The surface covered by this binder centered on a helix presenting alanines, a cysteine and a tyrosine, with an acidic loop beyond its end. It belonged to our target, a BON domain-containing protein from an unclassified Rhizobium.

Target sequence: MLFSLFTSAPVAADPTATNAAVKCLLAYTHGLEDCQIDVETVDGVIMLTGTASSEDAARIATSIASDFASKPVISGLQLAVASKLT

Starting sequence of the 94-residue helical minibinder: SPGARAAKRAALMGVANILLAAIERIERLAREAKRLSPDPREEIRSLRMRAKKLKSIMEEFIAQNRAFIDADPELKSYIESVVASMQRFIEENN

Nothing here was measured experimentally: all structures and binding effects were computed predictions. Each design was made from, and compared with, the best one so far, which we will call the template.

## Design 1: V15K and R25K

With V15K and R25K in its first helix, this design was expected to be a far weaker binder. V15 had rested against the target's A17 and A20, while R25 had hydrogen-bonded to target Y28. No reliable binding arrangement emerged. A lysine probably suited the alanine patch poorly, though either substitution could have contributed.

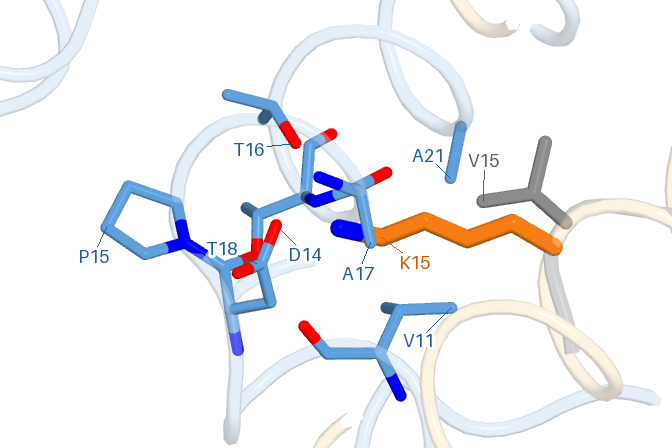
V15K overlaid on the template's pose near target D14, A17 and A21, with the old side chain gray, the new one orange and target residues blue. Each close-up shows one of several predicted models, with close polar atoms joined by dashes; the description keeps to bonds found in a majority of the models.

## Design 2: I18T and A21G

The first-helix pair I18T and A21G was computed to be highly unfavorable. I18 had packed against target F6, which binder A21 only grazed, and the variant could not be placed confidently. Threonine offered less nonpolar surface, and glycine may have loosened the helix.

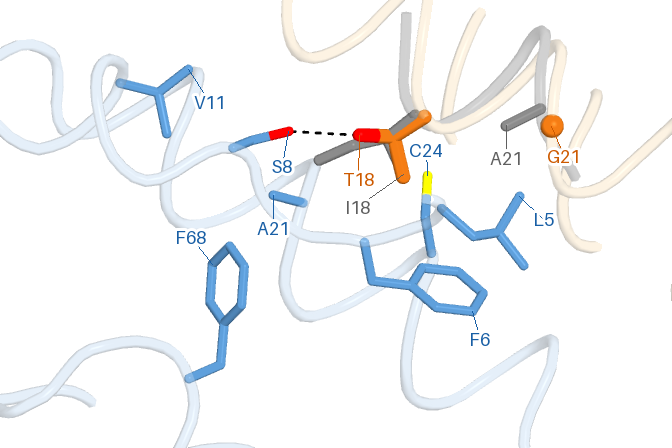
I18T and A21G beside target F6, V11 and F68.

## Design 3: L19Y and K53I

Combining L19Y in the first helix with K53I in the second gave what was expected to be a weaker binder. Y19 kept leucine's contact with target C24 and added a hydrogen bond to the target's A20 backbone. Isoleucine, however, lost lysine's packing against target A27 and its bond to the C35 backbone, which may have outweighed that gain.

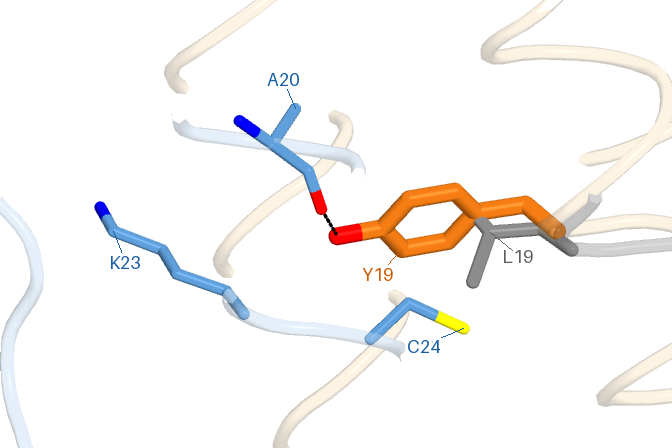
L19Y with target A20, K23 and C24.

## Design 4: L12Y and I57V

L12Y and I57V together were computed to be favorable. In the first helix, L12 had only brushed target D14, whereas the larger tyrosine lay against A17. In the second, valine retained target K23 and C24 but let go of A20.

Elsewhere, binder K8 and R50 lost their salt bridges, R50 bonded to the target's Y28 backbone, and binder S46 bonded to target E33. The benefit may have come from this wider adjustment. Both substitutions entered the template.

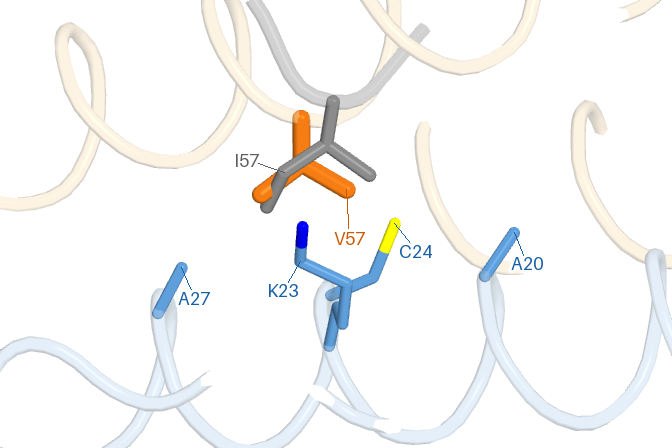
I57V facing target A20, K23, C24 and A27.

## Design 5: R50F and K53I

A far weaker binder was expected from R50F with K53I. From the second helix, R50 had hydrogen-bonded to the target backbone at Y28, and K53 at L32, E33 and C35. Neither hydrophobic side chain could donate such bonds, a plausible reason why no convincing complex was predicted.

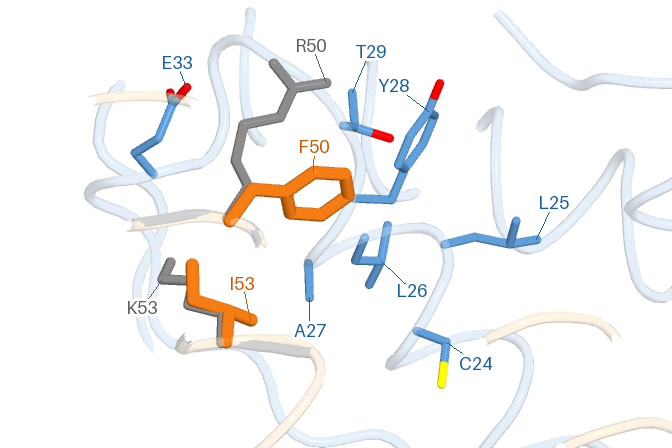
R50F and K53I superimposed on the template's pose near target A27, Y28 and E33.

## Design 6: G14I and R50T

Next came G14I with R50T, computed to be strongly unfavorable. I14, in the first helix, made fuller contact with target V11. The short T50 touched target Y28 but lost arginine's backbone bond and its reach to H30 and E33. Binder S46 and K53 also lost contacts with that loop, suggesting that arginine had supported its neighbors.

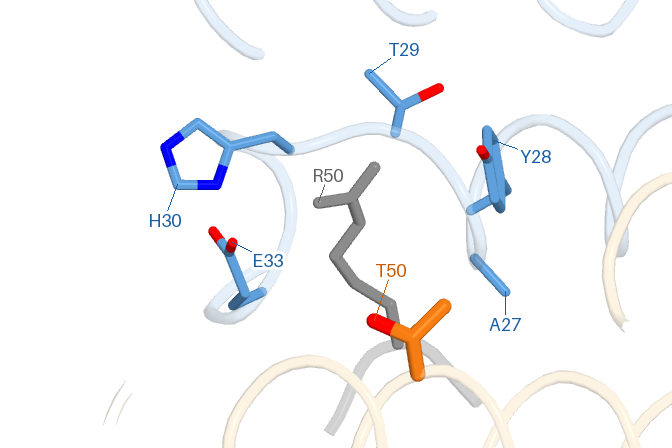
R50T beside target Y28, H30 and E33.

## Design 7: E60S and N65H

The design carrying E60S and N65H in the second helix was expected to be a weaker binder. Histidine gained a hydrogen bond to target T16, which asparagine had scarcely reached, but binder F61 lost its contact there. Serine gave up the salt bridge to target K23, and perhaps that charge pair was worth more than the new bond.

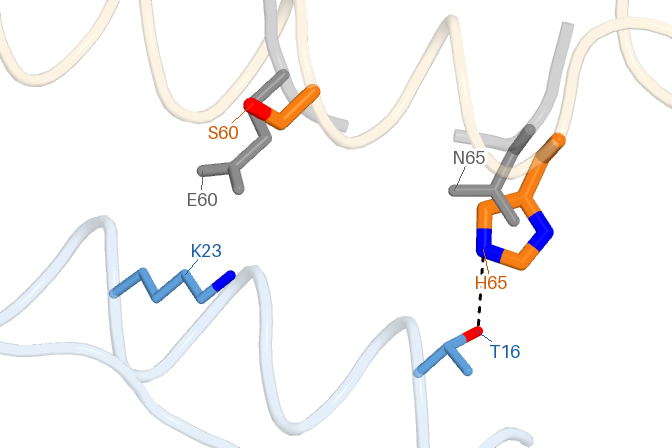
N65H and E60S with target T16 and K23.

## Design 8: V15L and A22E

Back in the first helix, V15L plus A22E was computed to be very unfavorable. L15 met target A20 and A21 instead of A17 and A20, and E22 added a hydrogen bond to target Y28. Binder A11 and Y12 changed partners, and I18 lost target F68. Extra bulk over the alanines may have displaced the helix, or partly burying glutamate may have been costly.

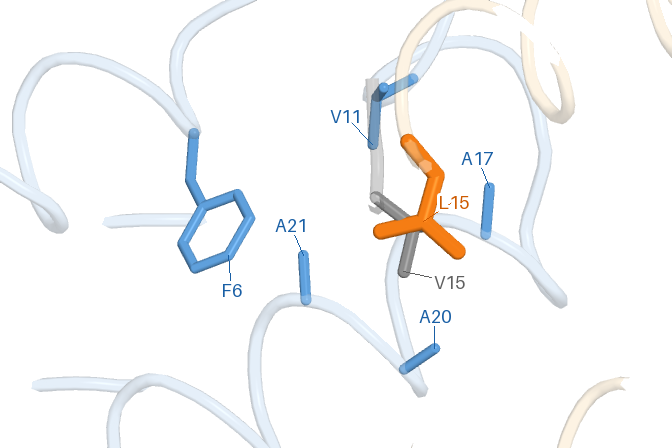
V15L among target A17, A20 and A21.

## Design 9: L54E and F61V

L54E and F61V were expected to make a much weaker binder. On the second helix, L54 had covered target C24, A27 and Y28, and F61 had covered T16 and A20. The variant's placement was uncertain. Adding charge at one site and shrinking the other probably undermined this hydrophobic face.

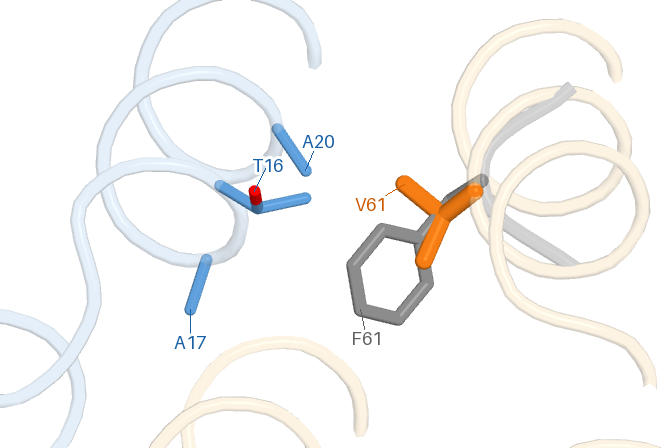
F61V laid onto the template's pose beside target T16, A17 and A20.

## Design 10: K8N and R50Y

Pairing K8N with R50Y was computed to be highly unfavorable, and yielded no dependable model of the complex. K8, in the first helix, had only skimmed target D14 in this template. The likelier cause was therefore the loss of R50, whose flexible reach to the target's Y28 backbone, H30 and E33 a rigid ring might not reproduce.

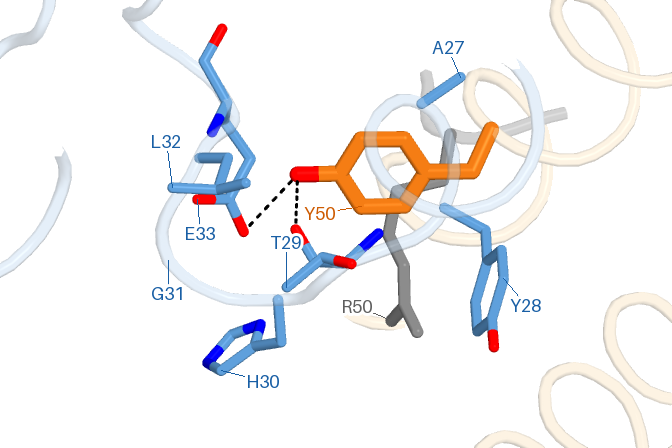
R50Y near target Y28, H30 and E33.

## Design 11: A22L and R25D

With A22L and R25D, the design was expected to be a stronger binder. A22 had touched only target Y28, while leucine reached C24 and L25 too, plausibly filling nonpolar space beside the first helix. D25 kept arginine's packing and hydrogen bonding with Y28 despite the reversed charge, and binder M58 gained contact with target C24. Both substitutions were carried forward.

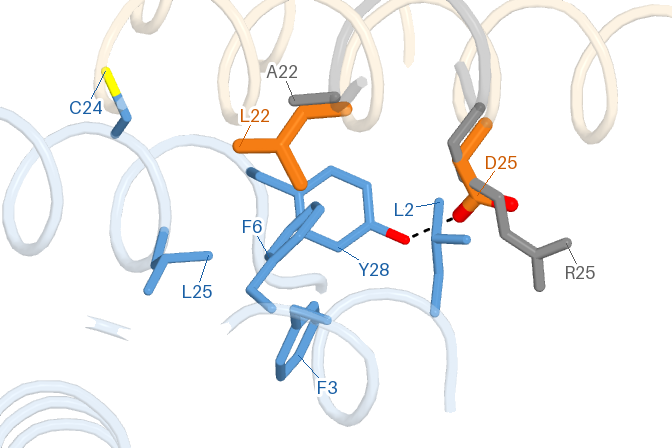
A22L and R25D around target C24, L25 and Y28.

## Design 12: L22I and L54F

The substitutions L22I and L54F were computed to be strongly unfavorable. I22 kept target Y28 but traded C24 and L25 for F6, while F54 had the same partners as leucine. Binder I18, M49 and R50 lost contact with target F68, E33 and H30, respectively. Both positions remained hydrophobic, so branching or bulk was the likely problem.

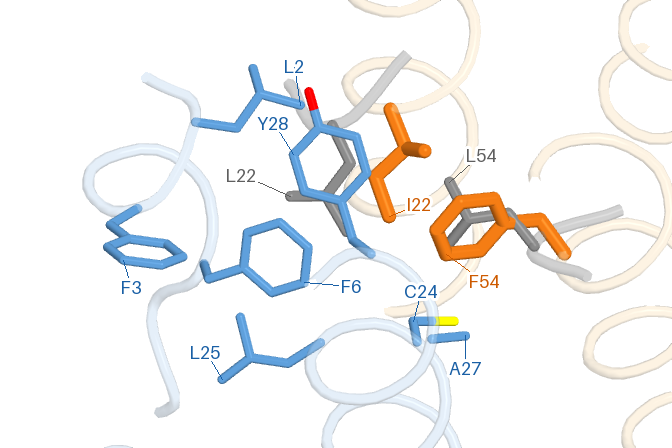
L22I and L54F with target F6, C24, L25, A27 and Y28.

## Design 13: L19A and V82I

A stronger binder was expected from L19A with V82I, and this became the template. Position 19 only grazed target C24 before and after, and position 82, in the third helix, made no lasting target contact. Binder K53 gained packing against target A27, while L54 and F61 lost some of their contacts. These changes did not explain the improvement.

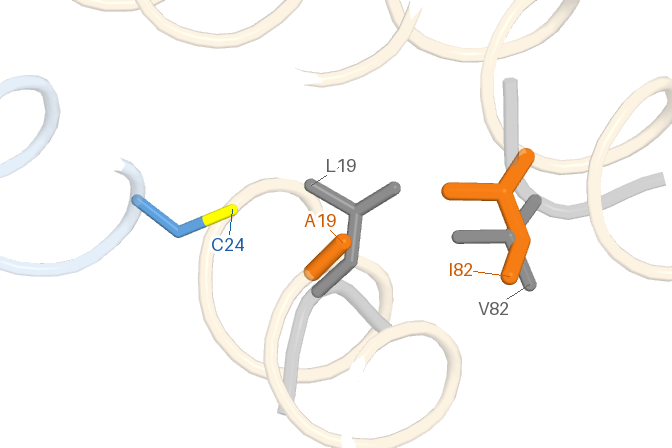
L19A and V82I, shown with target C24.

## Design 14: K53I and L54V

In the second helix, K53I with L54V was computed to be unfavorable. I53 still touched target A27 but lost the backbone bonds to L32, E33 and C35, while V54 met A27 and Y28 instead of C24. All three designs containing K53I had fared worse, pointing to lysine's hydrogen bonds, although it was never substituted alone.

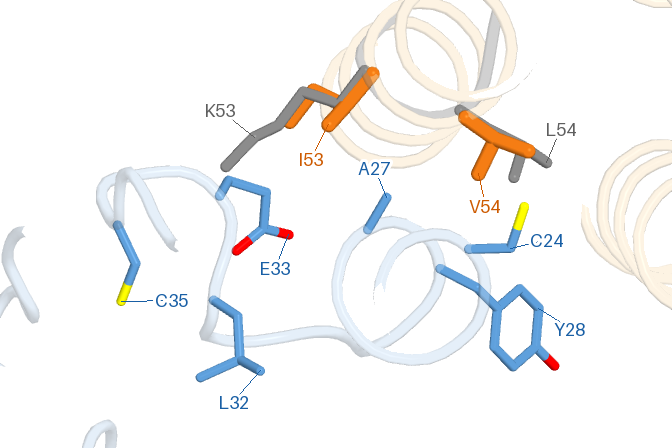
K53I and L54V near target C24, A27, Y28, L32, E33 and C35.

## Design 15: L29K and M49K

L29K and M49K together were computed to be about neutral, so the template stayed. K29, in the first helix, hydrogen-bonded to target Y28, which leucine had hardly touched. K49, in the second, kept methionine's contact with target E33 and added a salt bridge to D34. Competition from water may have left these polar additions worth little.

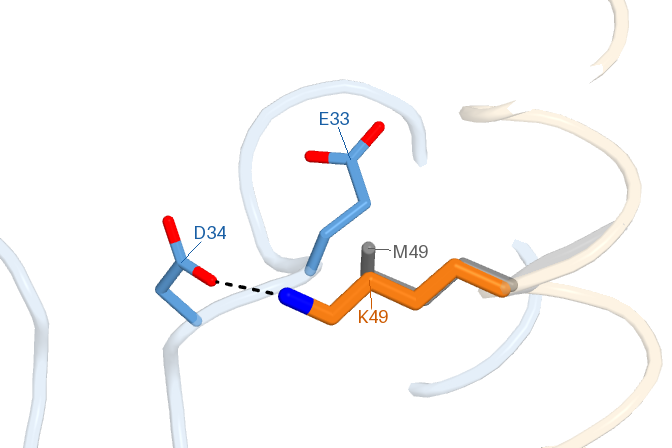
M49K beside target E33 and D34.

## Design 16: P2A and Y12F

With P2A and Y12F in the first helix, the binder was expected to be neither stronger nor weaker, and the pair was not kept. Position 2 had no consistent target contact either way. F12 lay against target A17 as tyrosine had, suggesting that the hydroxyl mattered little.

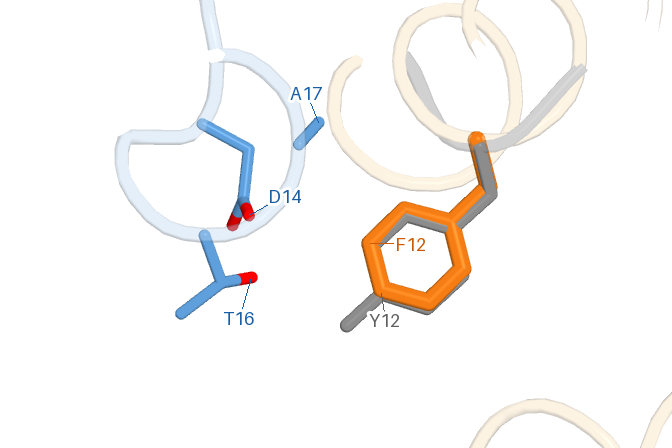
Y12F near target D14, T16 and A17.

## The resulting binder

Design 13 was the best overall and was expected to be a far stronger binder than the start. It carried L12Y, L19A, A22L, R25D, I57V and V82I.

Final sequence: SPGARAAKRAAYMGVANIALALIEDIERLAREAKRLSPDPREEIRSLRMRAKKLKSVMEEFIAQNRAFIDADPELKSYIESIVASMQRFIEENN

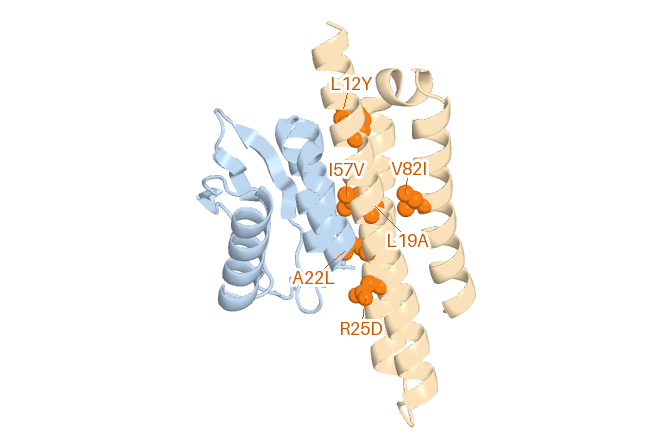
The whole final complex, with the target pale blue, the binder pale orange and side chains differing from the start as orange spheres.

So what did this target want? Substitutions came in pairs, so preferences at single positions remained inferences. Along the target helix, the predictions favored closely fitted, largely nonpolar binder side chains: an aromatic ring at 12, a compact valine at 15 and phenylalanine at 61 over the target's alanines, with leucines at 22 and 54 and valine at 57 around target C24. Binder I18 extended this packing to target F68.

Around that core, they favored long, basic R50 and K53 to hydrogen-bond to the target backbone, acidic E60 opposite target K23, and a hydrogen-bonding residue such as D25 beside target Y28. They argued against charge or ill-fitting shapes at binder positions 15, 22 and 54, and against replacing R50 or K53 with short or hydrophobic side chains.